Student: A glutamate on a strand of riboflavin kinase meets both a loop and a helix of a 63-residue minibinder. The kinase is the target, with this sequence: SEVQGMKNLPYFCRGEVIRGFGRGSKELGIPTANFPDSVVDNLPADICTGIYYGWACVGNGDVHKMVMSIGWNPYYKNTKKSMEAHIIHTYKEDFYGEMLSIVIVGYIRPEKSFDSLDALIAAIHSDIEEAQKRLDLPDCRKLREDNFFRTSANQIMNGH

The binder starts as: LEELKRKMIKRVFEEQFFMFQEGRRNVARFIEEAKTEEELKELIERVAKYVPDFRERWNEFTQ

Here is the predicted structure of the unmutated complex.
Amino acid sequence: SEVQGMKNLPYFCRGEVIRGFGRGSKELGIPTANFPDSVVDNLPADICTGIYYGWACVGNGDVHKMVMSIGWNPYYKNTKKSMEAHIIHTYKEDFYGEMLSIVIVGYIRPEKSFDSLDALIAAIHSDIEEAQKRLDLPDCRKLREDNFFRTSANQIMNGH
Amino acid sequence: LEELKRKMIKRVFEEQFFMFQEGRRNVARFIEEAKTEEELKELIERVAKYVPDFRERWNEFTQ
Repeated sequence: SEVQGMKNLPYFCRGEVIRGFGRGSKELGIPTANFPDSVVDNLPADICTGIYYGWACVGNGDVHKMVMSIGWNPYYKNTKKSMEAHIIHTYKEDFYGEMLSIVIVGYIRPEKSFDSLDALIAAIHSDIEEAQKRLDLPDCRKLREDNFFRTSANQIMNGH
Repeated sequence: LEELKRKMIKRVFEEQFFMFQEGRRNVARFIEEAKTEEELKELIERVAKYVPDFRERWNEFTQ
């Protein structure tokens, strides 16, 4: 099958976190952060719904691996998309209101219906494992060092 | 039973219980597919294992 919605990857964006960590089980460890509608509205149309992997940076902190869901928001009749990131890192405090900078590097899979809760949980763990493996590849690691992540702090200091 | 299901599904999305919209949609479908209150209770307990605050926040909703 053809995988077309990917010509705009890697895709860089940033926005203020409007929801902080959800609480997951220790086994899942999967809190998420939401981007505001303004960021979602700017997402290129050919970046389709699905599960993605990439890099994320909260404020001026370190750049970490992430899994991202681009899905349909169920509260809007016209089905607005949503962007939720799970950053593969344990933060000491919630980061509501912090700037979240990301690069969406690649696509993992489409959204699915699962036969059971156990199957859903297994898929979540598989996505995290896949993201970690793919992000350790040299071409993906280079994106971790992209000036995009460095210049967020420098942009403020340089007056740009 | 159907009223309870509707309230549960609404709560799942409003409180963003569970990871990602995919997860919430799947849990909502599992709620819809339950045939008895006992099946719903079992589902709630299973979800609570993966969402530690679920039972507490769920109880606040039903108050």

How should I read the swaps made to it?

Tutor: The structures, and whether each swap raises or lowers binding, are computed predictions that no measurement has checked. Each round is compared with the template, the best design so far. Your glutamate is the target's E84.

Student: What does F20N do, in the binder's loop between helices 1 and 2?

Tutor: It is predicted to be tolerated, with no real change, so the template stays. The phenyl ring lies against the target's T32, I51, V67, M68, S69, E84 and H86. Asparagine reaches only S69, but hydrogen bonds to it, which may offset the lost packing.

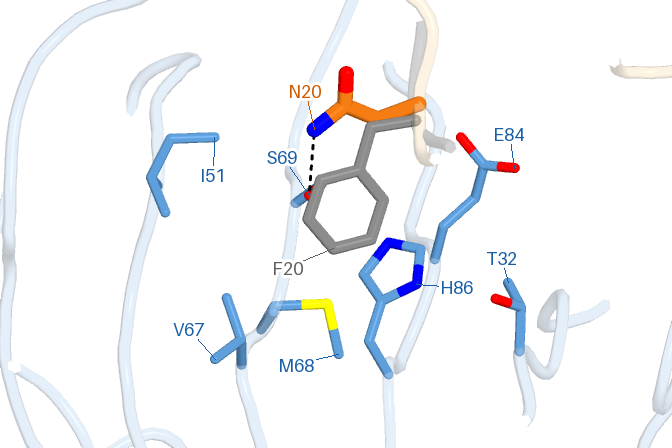
F20N, with the old side chain gray, the new one orange, and target residues including T32, S69 and E84 blue. Only one of the repeated predictions is pictured each time, with dashes for its possible hydrogen bonds; the text follows the consensus of the predictions, so the two can differ.

Student: How about M19L, Q21P and R46E together?

Tutor: Predicted affinity is lower. The binder's M19 rests on target I30, H86 and I124, whereas leucine only grazes the surface. Proline at 21, in helix 2, has no backbone NH and loses the hydrogen bond to target E84. In helix 3, R46E gives up a salt bridge with target D118. Any of these could contribute.

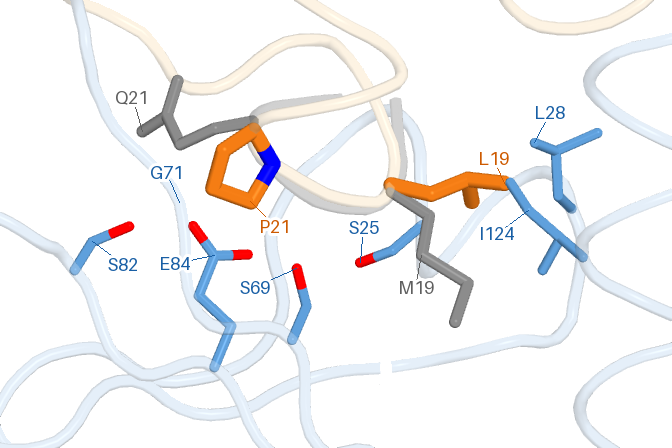
M19L and Q21P, with target residues including L28, E84 and I124.

Student: And the loop swaps Q16Y, F18L and V51N?

Tutor: They come out level in the prediction and are not kept. Position 16 trades contact with target R19 for a brush with G20. Leucine at 18 leaves the target's hydrophobic patch of L117, L120, I121 and I124, while position 51 has no steady contact either way. The binder's M19 picks up target L120 and I121, perhaps compensating.

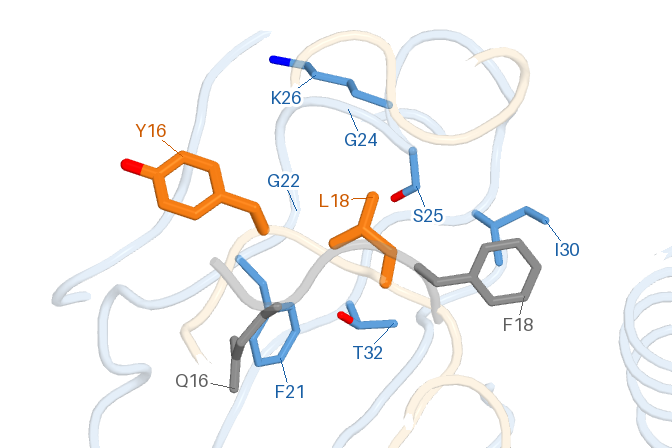
F18L and Q16Y, with target residues including S25, I30 and T32.

Student: What happens with F20I, E22L and F30Q?

Tutor: The predicted effect is strongly negative. In the template, F20 covers the target's strands, E22 forms a salt bridge with target R109, and F30 lies along target residues F114 to L117. The variant cannot be placed reliably, so its contacts are unknown. Removing both rings and a charge may take away too much at once.

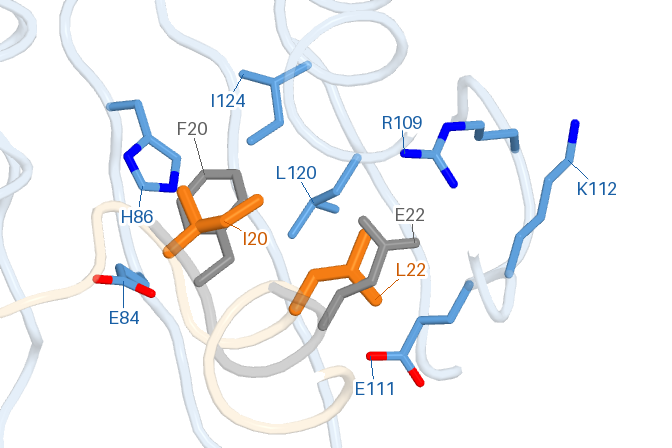
F20I and E22L, with target residues including E84, H86 and R109.

Student: What about R29P, in helix 2?

Tutor: It is predicted to be damaging. Arginine hydrogen bonds to the backbone of target F114, while proline makes no lasting contact. The binder's F30 also loses F114, and its F18 loses target L120 and I121. The cost could reflect the missing bond, proline's tendency to distort helices, or both.

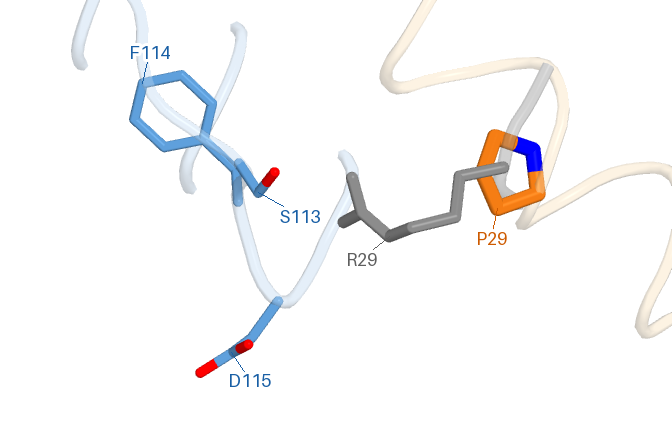
R29P beside target S113, F114 and D115.

Student: And F30H, one residue along?

Tutor: That comes out behind in the prediction. Phenylalanine spreads across target F114, D115, S116 and L117. Histidine hydrogen bonds to the F114 backbone but packs only against D115. The new bond apparently cannot replace the broad coverage of a larger, nonpolar ring.

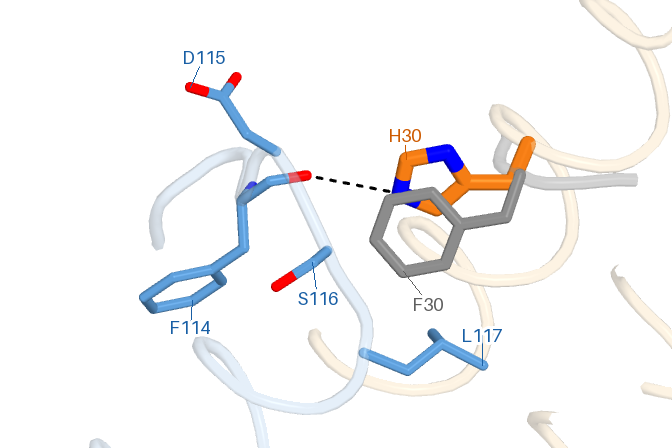
F30H with target F114, D115, S116 and L117.

Student: How does R24L fare, in the same helix?

Tutor: Its predicted affinity is lower. Arginine forms a salt bridge with target E84, and neutral leucine finds no steady partner. The binder's M19 and Y50 lose some hydrophobic contacts too. This suggests that a positive charge beside E84 helps seat the binder.

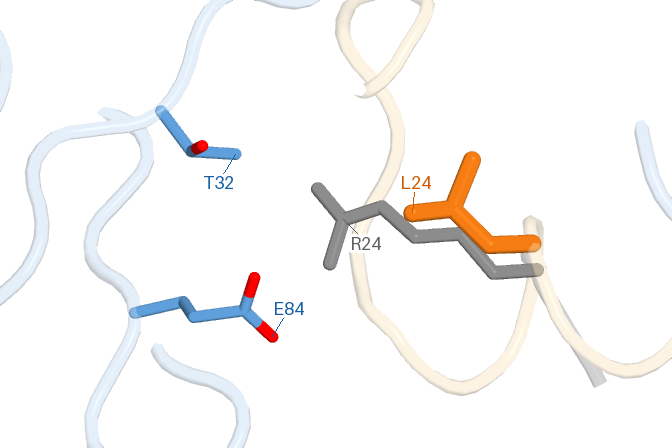
R24L with target T32 and E84.

Student: What does Q21H do?

Tutor: The predicted effect is neutral, and the template is unchanged. Position 21 keeps its backbone hydrogen bond to target E84. Histidine also touches target P74 and bonds to the backbone of W72, but the binder's R25 loses its own bond to W72, so the exchange may cancel out.

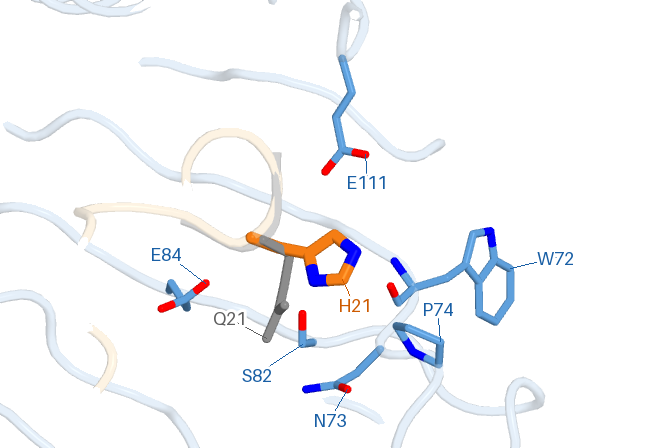
Q21H with target residues including W72, P74 and E84.

Student: And F13Y, in helix 1?

Tutor: Predicted affinity is higher, and this becomes the template. Either ring rests against target P74 and Y75, and the added hydroxyl shows no hydrogen bond to the target. The binder's F18 and M19 even lose some packing, so the contacts do not explain the gain.

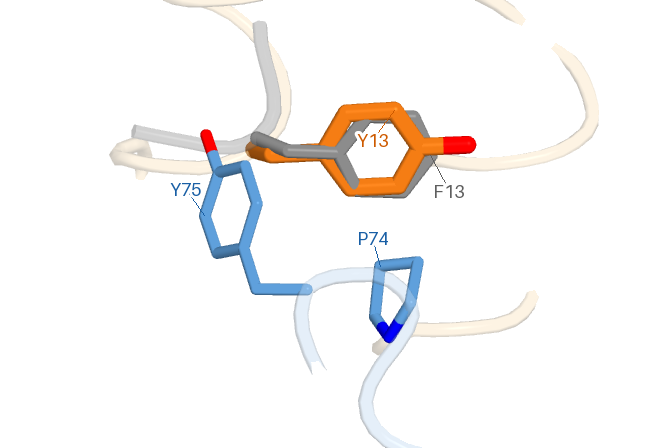
F13Y beside target P74 and Y75.

Student: What comes of E14L, F20V and R24A?

Tutor: The combination falls far behind in the prediction. In helix 1, position 14 exchanges a backbone hydrogen bond to target R19 for contact with Y75. Valine at 20 keeps target S69 and makes a backbone bond to E84, but covers much less than the ring. Alanine at 24 loses the E84 salt bridge. The binder also shifts on the target, and no single swap can be blamed.

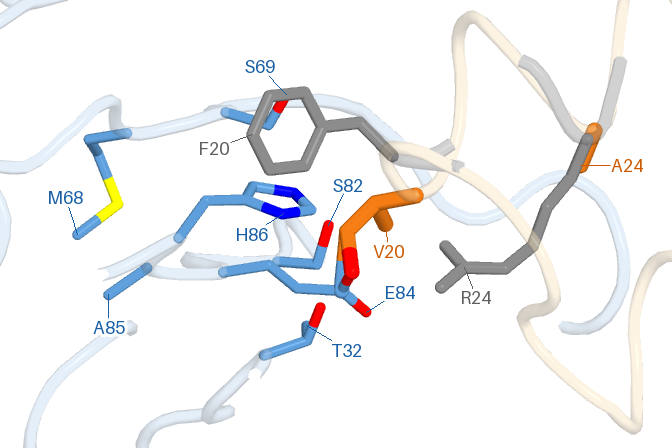
F20V and R24A, with target residues including S69, E84 and H86.

Student: How about Y50L, in helix 3?

Tutor: The predicted effect is negative. In this template tyrosine touches target I121. Leucine keeps that and adds target L28 and L117, with a backbone hydrogen bond to L28. However, the binder's F18 loses target I121 and I124, and its V47 loses L117. The local gain may come at the expense of these other residues.

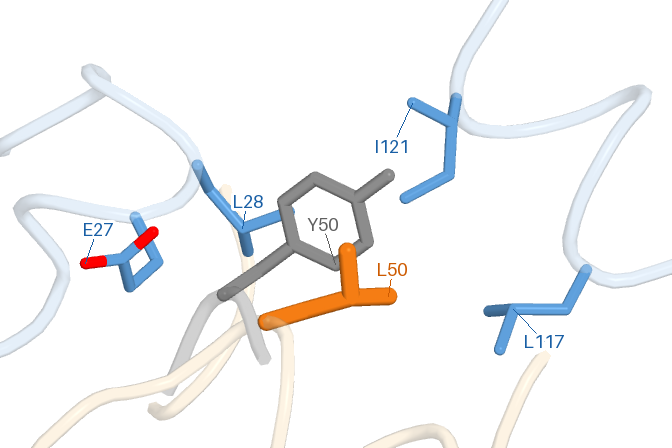
Y50L with target E27, L28, L117 and I121.

Student: And F17R, E22Y and R46E?

Tutor: Together they are predicted to be severely damaging. In the loop, position 17 leaves target P31 for F21 and a salt bridge with D94. Tyrosine at 22 packs widely, but has only a hydrogen bond to target R109 where glutamate has a salt bridge. R46E puts a negative charge near target D118, arginine's former partner. Spoiling those charge pairs plausibly outweighs the additions.

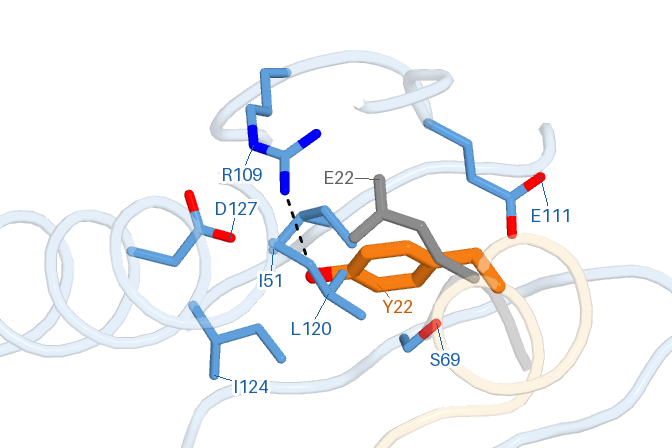
E22Y with target residues including I51, R109 and E111.

Student: What does V47L do, in helix 3?

Tutor: It comes out behind in the prediction. Both side chains touch target L117. The binder's F18 and M19 gain packing, while its Q21 loses target P74. These contacts offer no clear reason for the drop.

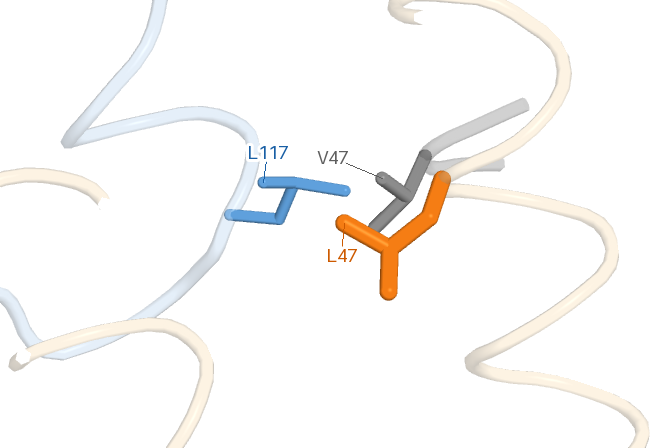
V47L beside target L117.

Student: Back in the loop, what about F18E?

Tutor: Predicted affinity is lower. Phenylalanine sits against target I121 and I124, with a backbone hydrogen bond to I30. Glutamate loses these and lies by target G24 and P31 instead, probably because a carboxylate is costly to bury against hydrophobic side chains.

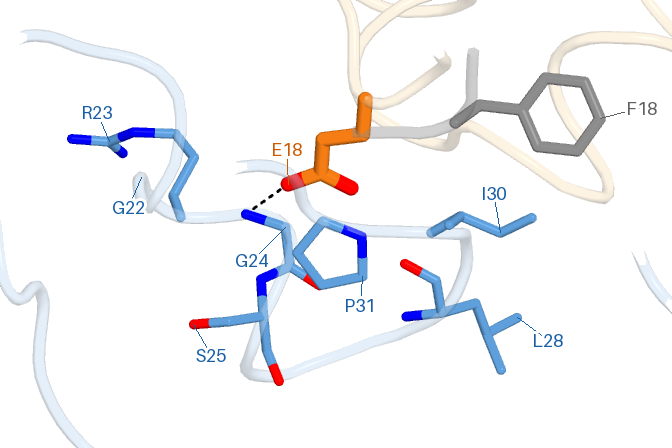
F18E with target residues including G24, I30 and P31.

Student: And F20D?

Tutor: Here predicted affinity is much lower. Aspartate gives up the ring's broad contact with the target's strands and keeps only S69, with a hydrogen bond. Asparagine does the same on the earlier template and is tolerated, so lost bulk seems an incomplete explanation. The likelier problem is a negative charge in a partly hydrophobic site near target E84.

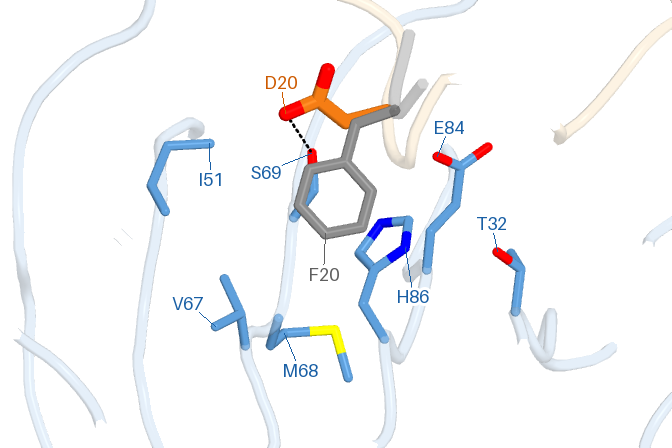
F20D with target residues including V67, S69 and E84.

Student: How do E14D, Q16M and R29L fare?

Tutor: They are predicted to be damaging. Position 14 trades its backbone bond to target R19 for a hydrogen bond to Y76. Methionine at 16 loses glutamine's bonds to target T32 and N34, and leucine at 29 loses the bond to the target's F114 backbone, only skimming S113. Removing these polar links may matter, though their shares cannot be separated.

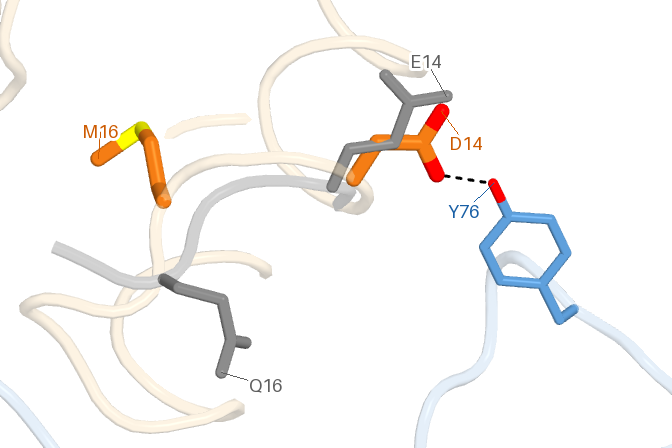
Q16M and E14D with target Y76, the old binder laid onto the new pose.

Student: What about F17L?

Tutor: It is predicted to be advantageous, and joins Y13 in the template. Phenylalanine contacts target P31, whereas leucine just brushes F21. Nearby, the binder's F18 gains target L120 and its M19 gains I30 and I124, although its Q21 loses P74 and the bond to E84. The benefit may be indirect, with a smaller side chain letting the loop settle.

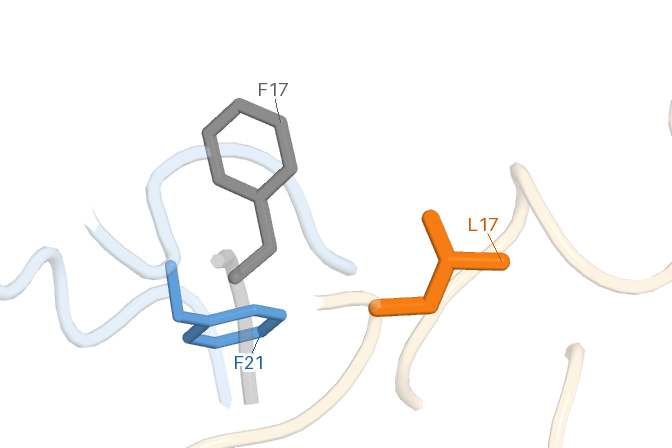
F17L with target F21, the old binder laid onto the new pose.

Student: And F18Y, E22R and R25F?

Tutor: Their predicted effect is strongly negative. Tyrosine at 18 loses the packing against target L28, L120 and I124. Reversing the charge at 22 removes the salt bridge with target R109, and phenylalanine at 25 keeps target P74 but cannot pair with E111. The binder shifts position, plausibly because hydrophobic and charged anchors go together.

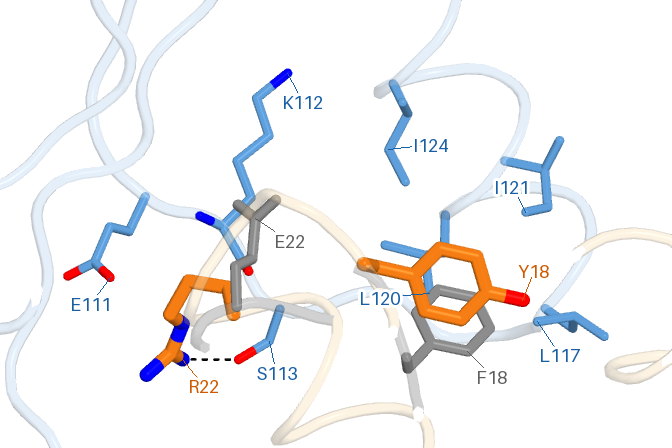
E22R and F18Y, with target residues including E111, K112, L120 and I124.

Student: What happens with M19P, F20Y and V47L?

Tutor: The set comes out ahead in the prediction, and all three are kept. Proline at 19 retains target F21 and exchanges I30, H86 and I124 for L28, perhaps stiffening the loop. Tyrosine at 20 stays on target T32, S69 and E84, adding a backbone hydrogen bond to E84 while losing I51, V67 and M68. Position 47 still touches target L117. Since V47L alone is unfavorable on an earlier template, it either behaves differently here or is outweighed.

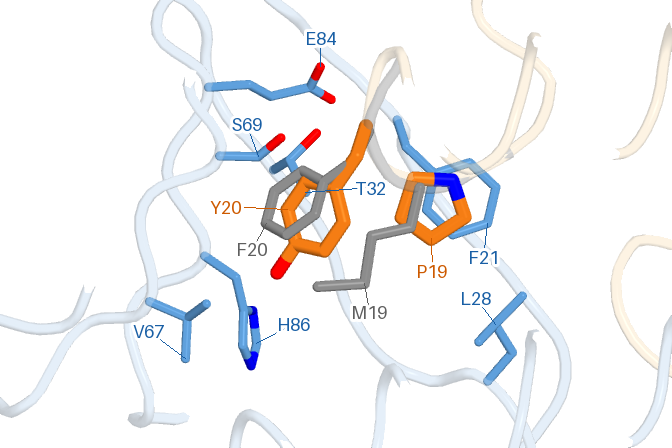
F20Y and M19P, with target residues including F21, L28, S69 and E84.

Student: Which design ranks best overall?

Tutor: The one carrying F13Y, F17L, M19P, F20Y and V47L. Its predicted affinity is far higher than the starting design's, and its interface is modelled with confidence. Its sequence is: LEELKRKMIKRVYEEQLFPYQEGRRNVARFIEEAKTEEELKELIERLAKYVPDFRERWNEFTQ

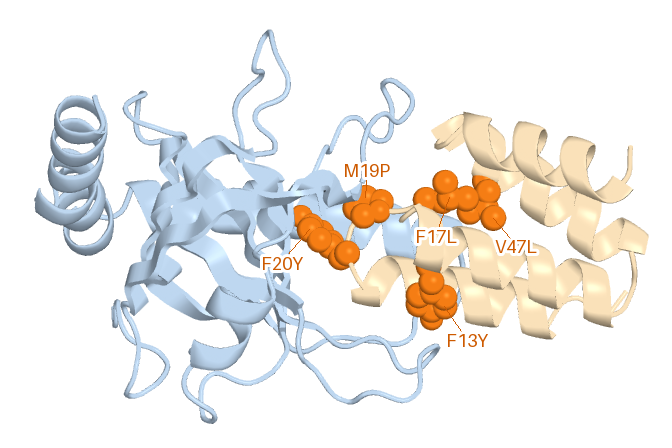
The final complex, with the target pale blue, the binder pale orange and side chains that differ from the start as orange spheres.

Student: So what does this target want from a binder?

Tutor: The predictions favor a largely hydrophobic loop supported by matched charges. In the loop, the binder's F18 covers the target's hydrophobic patch from L117 to I124, and its Y20 lies on the strands around S69 and E84, where neutral asparagine is also tolerated. Leucine is preferred to phenylalanine at 17, and proline fits at 19, at least alongside Y20 and L47.

Along helix 2, they favor binder E22 opposite target R109, binder R24 and R25 opposite target E84 and E111, and binder R29 bonding to the backbone of target F114. The evidence for 22 and 25 comes only from combined swaps. Aromatic side chains are preferred on the flanks, with binder Y13 by target Y75, and binder F30 and Y50 by target L117.

The predictions argue against acidic residues at 18 or 20, proline at 29, and swaps that break the helix 2 salt bridges. They also favor judging the interface as a whole, since a side chain can gain contacts while the design falls behind.